# Replacements in a minibinder against a HicB antitoxin

The starting design is a 76-residue minibinder whose strands are followed by a long helix. It has no reliable modelled position on its target, a *Desulfovibrio* HicB family antitoxin of a type II toxin-antitoxin system. Every structure and binding effect described here is computed, not measured.

Target sequence, possibly a single domain: MRFPVVIHTDNNVDFGIFLPDIPGVFSGGHSIEECLANVQEAVEMVCEAKGLKELPEPSPLAEVLASDGAKDGWVMMADIDTGFLNNRVVRISLSVPEYLLPRIDKRAHQAGMTRSAYMVQAALA

Starting design: MMEVTIEEIKVGDKVRFFGKITVKKGDKERRFYAPILTARIDENGEVIDPKFEKKKQERIELFKKMAERYFDRFNR

Predicted structure:
């Protein structure tokens, strides 16, 4: 889903970003790119903390541009992946060299994770 | 009044720091949630980046400023 975001900075070095439509969500960074890269995680965190099962409808861009929240800032559109709201587990089949499986399991155990959780985390790193 | 709580979650070779910022002005209270930083950790669970604590504190102060700025955005 695409949401308007509002970006502010006082010094052109540190940037803050928030989503008017999802109260309590904001992110920060040393660039607009870093702020945008962190927005997805911030949305997921607020949804988890508040127990939200769905996101609200995005506000029209013109309404956000006219809001007090956008004063002295600028507005962009951000893509928010809503896949985390559908946390259904799927089964997949993999072919793995037999000798590597114990090595994967050892690393997963050292990290305190299941095999599947470790493999997902490692692939997405 | 502003209250900041930092939570950490370790996943594999990374640790993630999240902030909850509560701002109270008069009879209104608002909570803000922000990712602070993610860092790599060594096998002993120690953060590898020697500048991490400075970066973390800078991000916390930024989020405090933004929480104050955005408090009135969510008025009645």
């Amino acid at each position: 889903m695409r949401f308007p975001v509002v970006i502010h900075t006082d010094n052109n070095v540190d940037f803050g970003i928030f989503l008017p439509d999802i109260p309590g969500v904001f992110s920060g960074g040393h660039s607009i790119e870093e702020c945008l890269a962190n927005v997805q995680e911030a949305v997921e965190m607020v949804c988890e903390a508040k127990g939200l099962k769905e996101l609200p409808e995005p506000s029209p861009l013109a309404e956000v541009l006219a809001s007090d929240g956008a004063k002295d800032g600028w507005v962009m559109m951000a893509d928010i992946d809503t896949g985390f709201l559908n946390n259904r587990v799927v089964r997949i089949s993999l072919s793995v060299p037999e000798y590597l499986l114990p090595r994967i399991d050892k690393r997963a155990h050292q990290a305190g994770m299941t095999r599947s959780a470790y493999m997902v985390q490692a692939a997405l790193a | 009044m502003m209250e900041v709580t930092i939570e950490e979650i370790k996943v594999g070779d990374k640790v993630r720091f999240f902030g909850k910022i509560t701002v109270k002005k008069g009879d209104k209270e608002r909570r803000f949630y922000a990712p602070i930083l993610t860092a790599r950790i060594d096998e002993n669970g120690e953060v590898i980046d020697p500048k991490f604590e400075k970066k973390k504190q800078e991000r916390i102060e930024l989020f405090k400023k933004m929480a104050e700025r955005y408090f009135d955005r969510f008025n009645r």

Each variant is compared with the parent sequence, the best design so far, and is carried forward only if it improves on it. Residues belong to the binder unless assigned to the target.

## p.Leu62Ile/p.Ala67Lys

These helix replacements move a side-chain branch and add a positive charge, at positions with no established contacts. The model suggests that they lower affinity. The variant also lacks a reliable placement, so contacts offer no explanation.

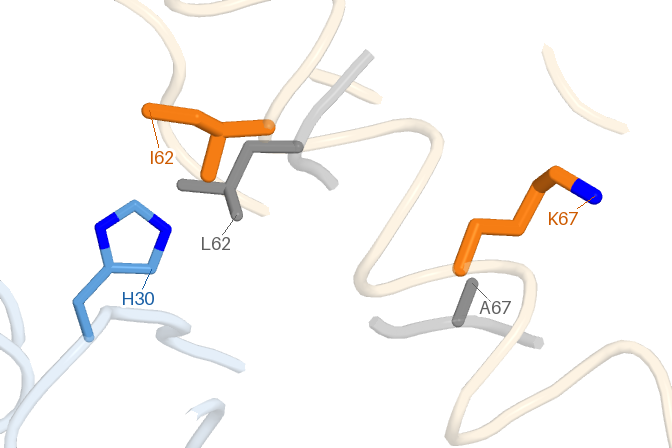
Replacements p.Leu62Ile/p.Ala67Lys with target His30; in close-ups, old side chains are gray, new ones orange and target residues blue. Dashes in these pictures mark polar contacts in a single prediction; the text goes by what most predictions agree on, which may be fewer bonds.

## p.Ile21Leu/p.Ala34Arg

Ile21, in the second strand, and Ala34, in the third, have no known partners. With these replacements, the binder should bind less avidly than the parent sequence. Its position remains uncertain, and the cause is unclear.

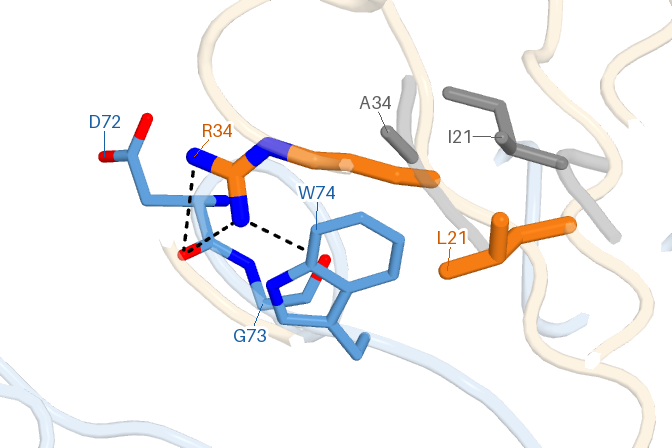
Replacements p.Ile21Leu/p.Ala34Arg with target Asp72, Gly73 and Trp74.

## p.Pro35Glu

A flexible acid replaces a third-strand proline whose contacts are undefined. The prediction is that this variant plausibly binds worse. Again, there is no dependable interface to interpret.

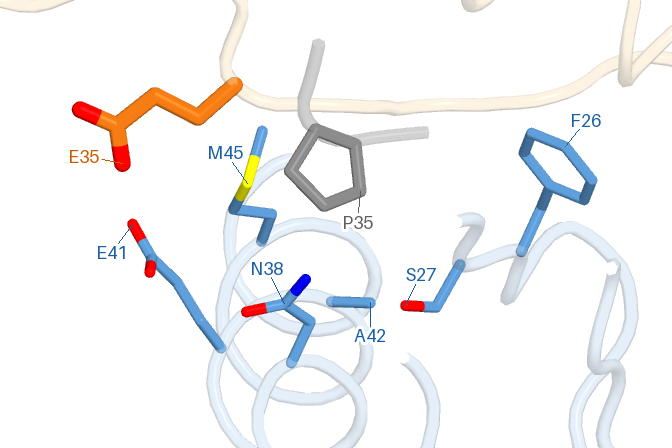
Replacement p.Pro35Glu with target Asn38, Glu41, Ala42 and Met45.

## p.Arg31Thr/p.Met66Phe

Neither Arg31, in the third strand, nor Met66, in the helix, has assigned contacts. The model suggests that replacing them raises affinity, and this variant becomes the parent sequence.

A defined interface emerges. Thr31 grazes target Gly24, while Phe66 rests against target His8, Phe15, Gly16 and Phe26. A flat ring probably suits the exposed strand surface around that glycine, although this pair does not separate the two contributions.

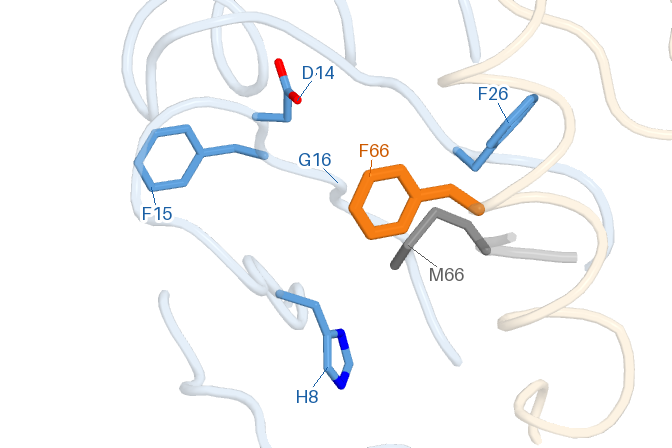
Replacement p.Met66Phe with target His8, Phe15, Gly16 and Phe26.

## p.Tyr33Thr/p.Tyr70Ile

Tyr33, in the third strand, makes a backbone-to-backbone hydrogen bond with target Gly24 and lies against target Met45, Val46 and Ala49. In the helix, Tyr70 hydrogen-bonds to target His8 and the backbone of Gly16 and Ile17, and contacts target Phe18 and Phe26.

The variant should bind far less avidly. It no longer docks reliably, perhaps because short, branched side chains cannot cover the same surface as the rings.

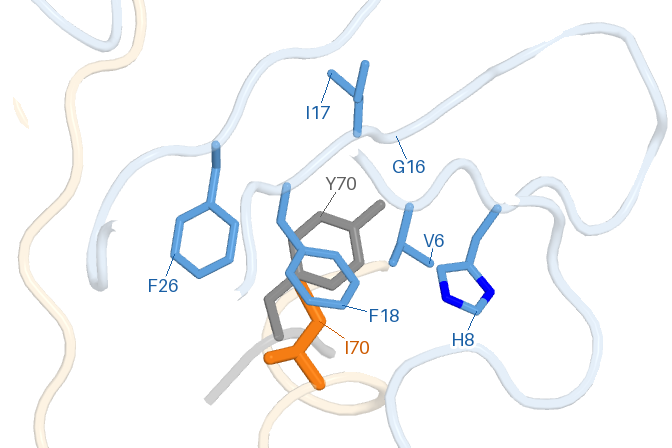
Replacement p.Tyr70Ile with target His8, Gly16, Ile17, Phe18 and Phe26.

## p.Lys10Arg/p.Gly12Lys

Lys10, in the first strand, brushes target Ala111, and the backbone of loop residue Gly12 hydrogen-bonds to target Tyr118. In the model, the variant plausibly binds worse. Its placement becomes uncertain; the loop may need glycine's flexibility, but either replacement could be responsible.

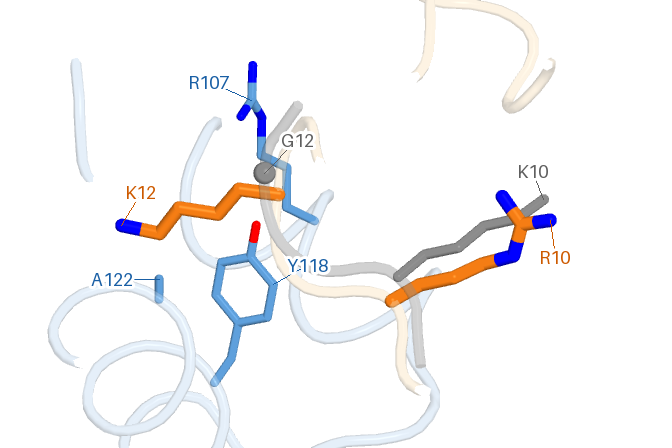
Replacements p.Lys10Arg/p.Gly12Lys, overlaid on the parent's pose, with target Arg107, Tyr118 and Ala122.

## p.Leu62Thr/p.Arg73Met

Leu62 leans on target Asp14. Arg73, in the loop after the helix, contacts target Phe18 and hydrogen-bonds to target His8 and the backbone of Gly69 and Lys71. The model suggests that these replacements reduce affinity.

No clear docking position survives. Methionine cannot donate arginine's side-chain hydrogen bonds and threonine is a poor helix former, so both may contribute.

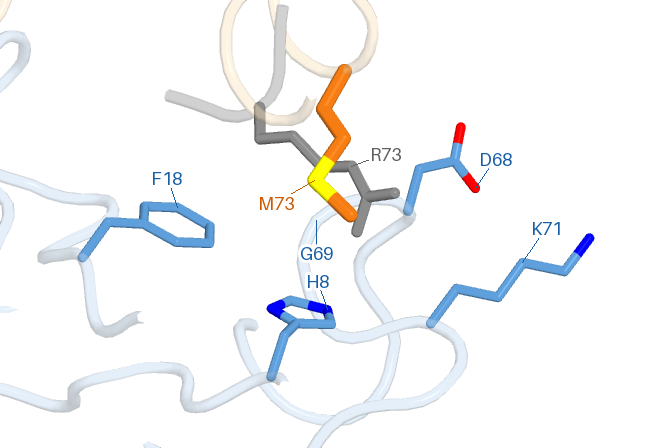
Replacement p.Arg73Met with target His8, Phe18, Gly69 and Lys71.

## p.Phe18Leu/p.Phe74Leu

The binder's Phe18, in the second strand, meets target Glu41 and Met45. Phe74, in the terminal loop, covers target Phe18 and the stretch from Leu19 to Val25. With leucine at both sites, the binder should bind less avidly. The interface becomes ill defined, possibly because leucine has less reach and surface.

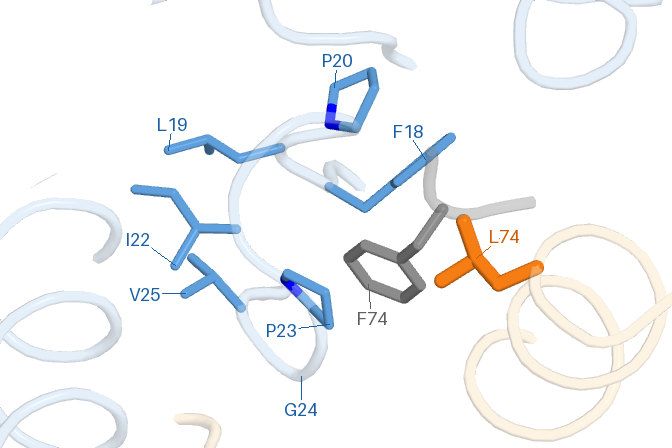
Replacement p.Phe74Leu, overlaid on the parent's pose, with target Phe18, Pro20, Pro23 and Val25.

## p.Ala34His/p.Arg73Pro

Ala34 sits against target Phe26, while Arg73 supplies its hydrogen bonds to target His8, Gly69 and Lys71. The predicted binding of this variant is much worse, and its position is unresolved. Histidine may crowd the alanine site, while proline removes the hydrogen-bond donors and constrains the loop.

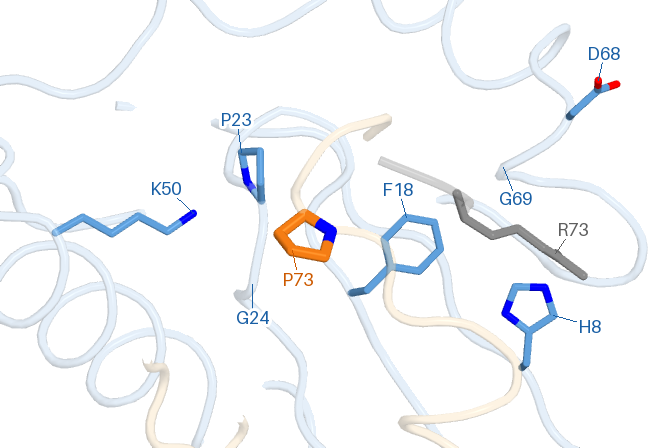
Replacement p.Arg73Pro, overlaid on the parent's pose, with target His8, Phe18, Asp68 and Gly69.

## p.Phe32Ile/p.Phe74His

Phe32, in the third strand, touches target Gly24 and Phe26; Phe74 covers the nearby target loop around Pro20 and Pro23. The model suggests that the replacements weaken affinity. Docking is again unreliable. These largely nonpolar surfaces may prefer phenylalanine to a smaller or more polar group.

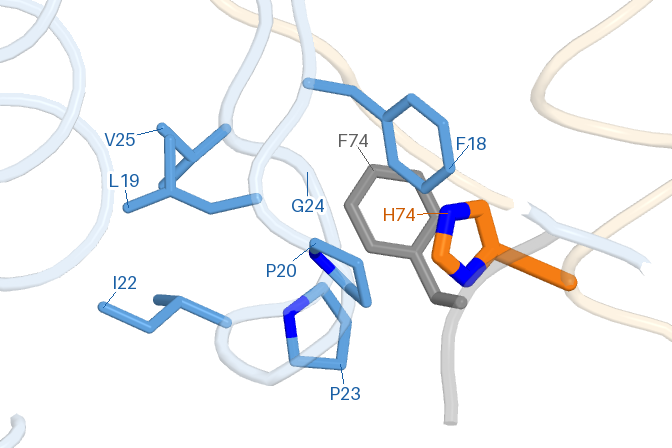
Replacement p.Phe74His, overlaid on the parent's pose, with target Phe18, Pro20, Pro23 and Val25.

## p.Ala34Tyr

A large ring replaces the methyl group that touches target Phe26. This variant should bind less avidly than the parent sequence, and it loses its defined placement. The site probably has little room, consistent with the arginine and histidine variants, although those carry other replacements too.

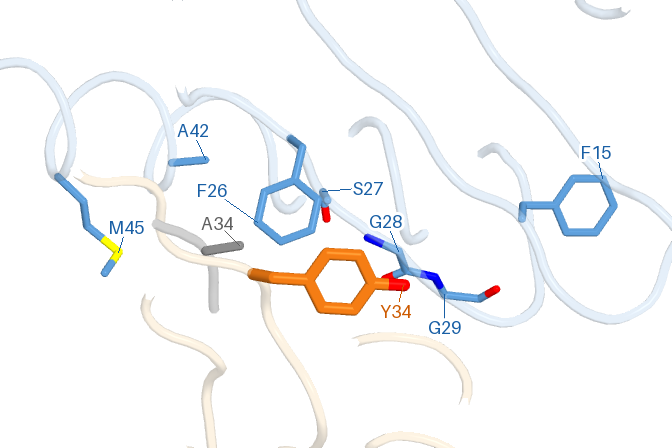
Replacement p.Ala34Tyr, overlaid on the parent's pose, with target Phe26, Ser27, Ala42 and Met45.

## p.Phe63Met/p.Ala67Ile

One helical turn apart, Phe63 contacts target Phe26 and Gly28, and Ala67 contacts target Phe26. The model indicates that the variant plausibly binds far better, and it becomes the parent sequence.

Met63 keeps the target Phe26 contact, and Ile67 touches both target Phe26 and Phe18. Tyr33 gains a backbone-to-backbone hydrogen bond with target Phe26, and Phe32 reaches target Phe18, while Arg69 and Tyr70 lose target His8. Redistributing hydrophobic bulk may seat the helix better and extend strand pairing, but neither replacement can be credited alone.

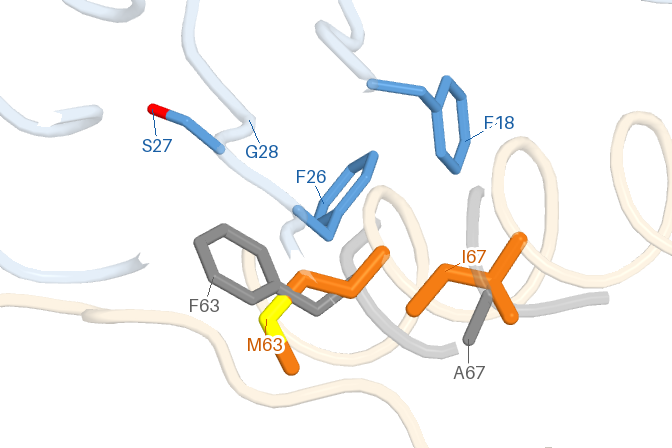
Replacements p.Phe63Met/p.Ala67Ile with target Phe18, Phe26, Ser27 and Gly28.

## p.Pro35Leu/p.Phe66Gln

Pro35 nestles against the target helix at Asn38, Glu41, Ala42 and Met45. Phe66 spreads over target strand residues including His8, Phe15, Gly16 and Phe26. The model suggests that these replacements sharply lower affinity.

The variant has no dependable placement. Polar glutamine is probably a poor substitute for the ring, and leucine may fit less well than compact proline.

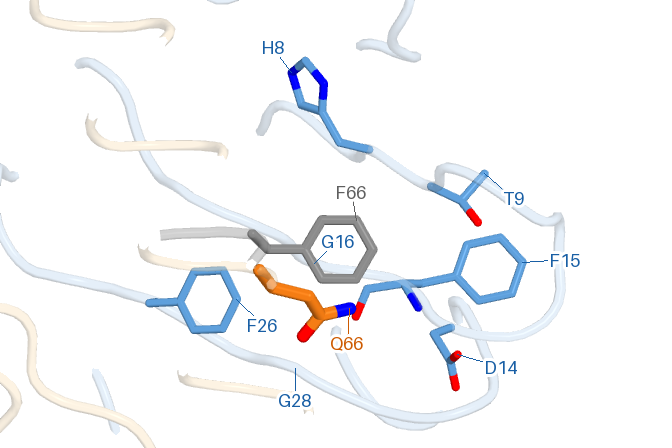
Replacement p.Phe66Gln with target His8, Phe15, Gly16 and Phe26.

## p.Arg30Phe/p.Lys65Gln

Arg30, in the third strand, only skims target Pro23 and Gly24, whereas Lys65, in the helix, forms salt bridges with target Asp10 and Asp14. The variant should bind less avidly. Neither new residue keeps a consistent contact, and losing the charge pairing is the likelier, though unisolated, cause.

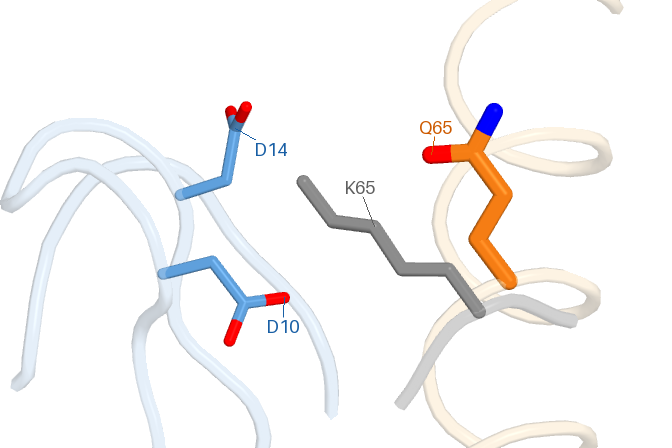
Replacement p.Lys65Gln with target Asp10 and Asp14.

## p.Arg16Tyr/p.Arg59Lys

Arg16, in the second strand, hydrogen-bonds to target Asn38 and forms a salt bridge with target Glu41. Arg59, in the helix, pairs with target Glu34. According to the model, the variant plausibly binds far worse.

The binder shifts: Tyr16 lies against target Met45 and Glu48, and Lys59 hydrogen-bonds to target Ser27. Both salt bridges disappear from these positions, suggesting that one or both arginines help orient the binder.

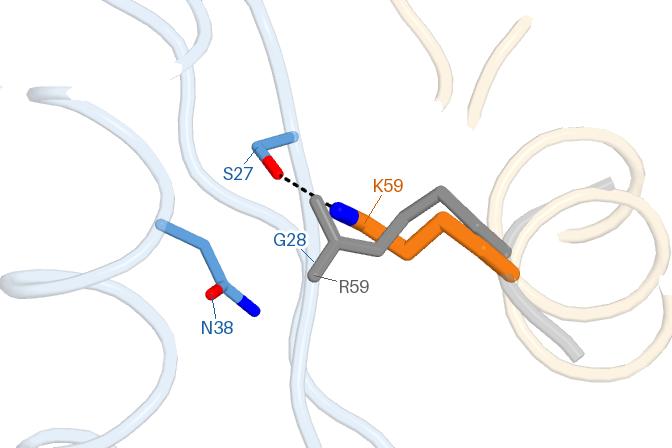
Replacement p.Arg59Lys, with the parent overlaid on the new pose, beside target Ser27, Gly28 and Asn38.

## p.Phe66Met

This replacement restores the original methionine where Phe66 covers the target strands from His8 to Phe26. The model suggests that it lowers affinity. Met66 keeps most of the same neighbors but no longer touches target Phe18. With the ring now tested alone, its broad, rigid face appears to fit better than a flexible chain.

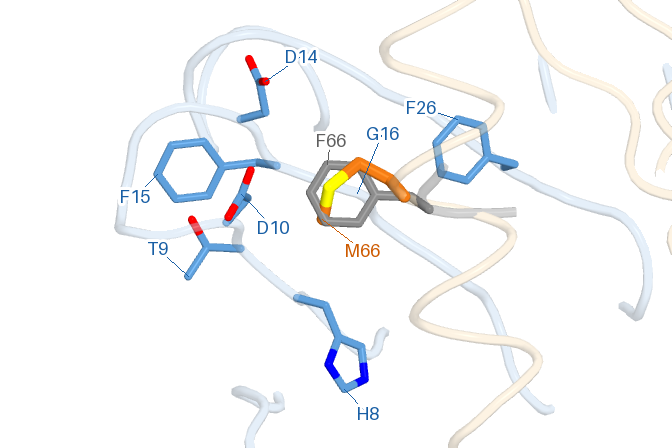
Replacement p.Phe66Met with target His8, Phe15, Gly16 and Phe26.

## p.Val11Glu

Val11, in the first strand, rests on target Gln121, Ala122 and Ala125. The variant should bind about as avidly as the parent sequence, which is retained. Glu11 makes only a glancing contact with target Gln121, so this patch probably contributes little.

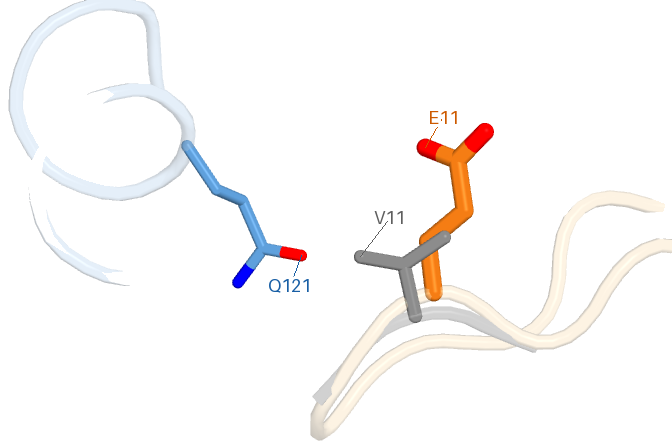
Replacement p.Val11Glu, with the parent overlaid on the new pose, beside target Gln121.

## p.Phe18Arg

The binder's Phe18 presents an uncharged ring to target Glu41 and Met45. With arginine here, predicted binding is far better, and the replacement is carried forward.

Arg18 forms salt bridges with target Glu41 and Glu48 while still lying against Met45. Its long aliphatic stem and charged tip probably suit a helix face that mixes nonpolar and acidic groups. Elsewhere, Tyr70 regains target His8 and Phe74 reaches target Val6 and Phe18, while Phe66 and Ile67 lose target Phe18.

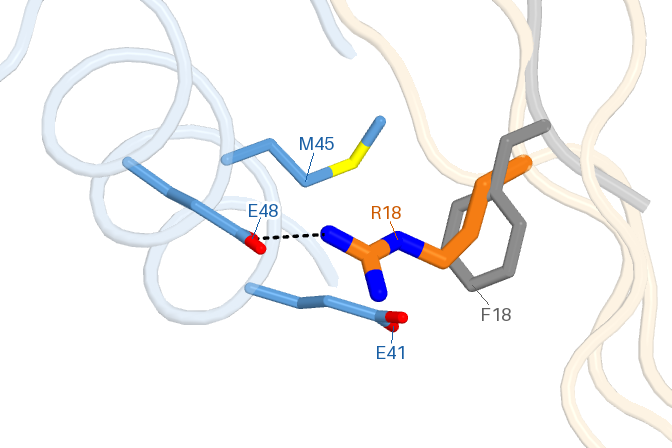
Replacement p.Phe18Arg with target Glu41, Met45 and Glu48.

## The resulting design

The best design carries p.Phe18Arg/p.Arg31Thr/p.Phe63Met/p.Met66Phe/p.Ala67Ile. It is predicted to bind far better than the starting design, through a confidently modelled interface.

Final sequence: MMEVTIEEIKVGDKVRFRGKITVKKGDKERTFYAPILTARIDENGEVIDPKFEKKKQERIELMKKFIERYFDRFNR

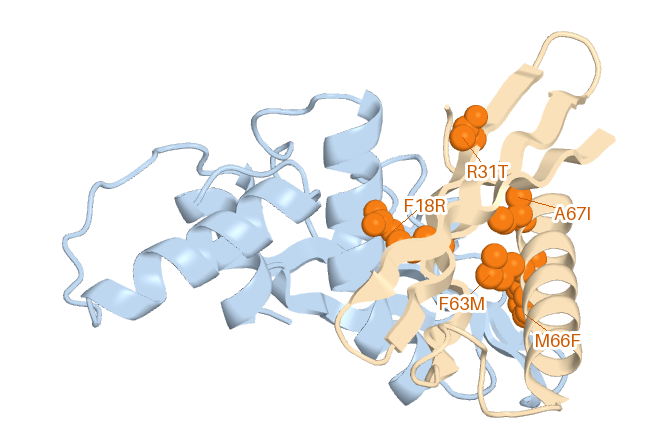
The final complex, with the target pale blue, the binder pale orange and side chains differing from the start as orange spheres.

## What the target asks of a binder

The predictions favor a hydrophobic center built around target Phe26 and Phe18. Phe66 supplies a ring over the target's strands, with Met63 and Ile67 alongside. Phe32, Tyr70 and Phe74 extend this coverage, although their support comes from paired replacements. Tyr33 pairs its backbone with target Gly24 and Phe26, flanked on one side by small Ala34 and compact Pro35.

Around this center, the predictions favor positive charge. Arg18, facing target Glu41 and Glu48, is the clearest case. Arg59 meets target Glu34, Lys65 and Arg69 serve the acidic patch at target Asp10 and Asp14, and Arg73 donates hydrogen bonds to the target backbone around Gly69.

Position 11 appears tolerant. The changes to avoid, on these predictions, are adding bulk at position 34, shrinking the central aromatic residues or making them polar, and removing basic side chains that face the target's acids.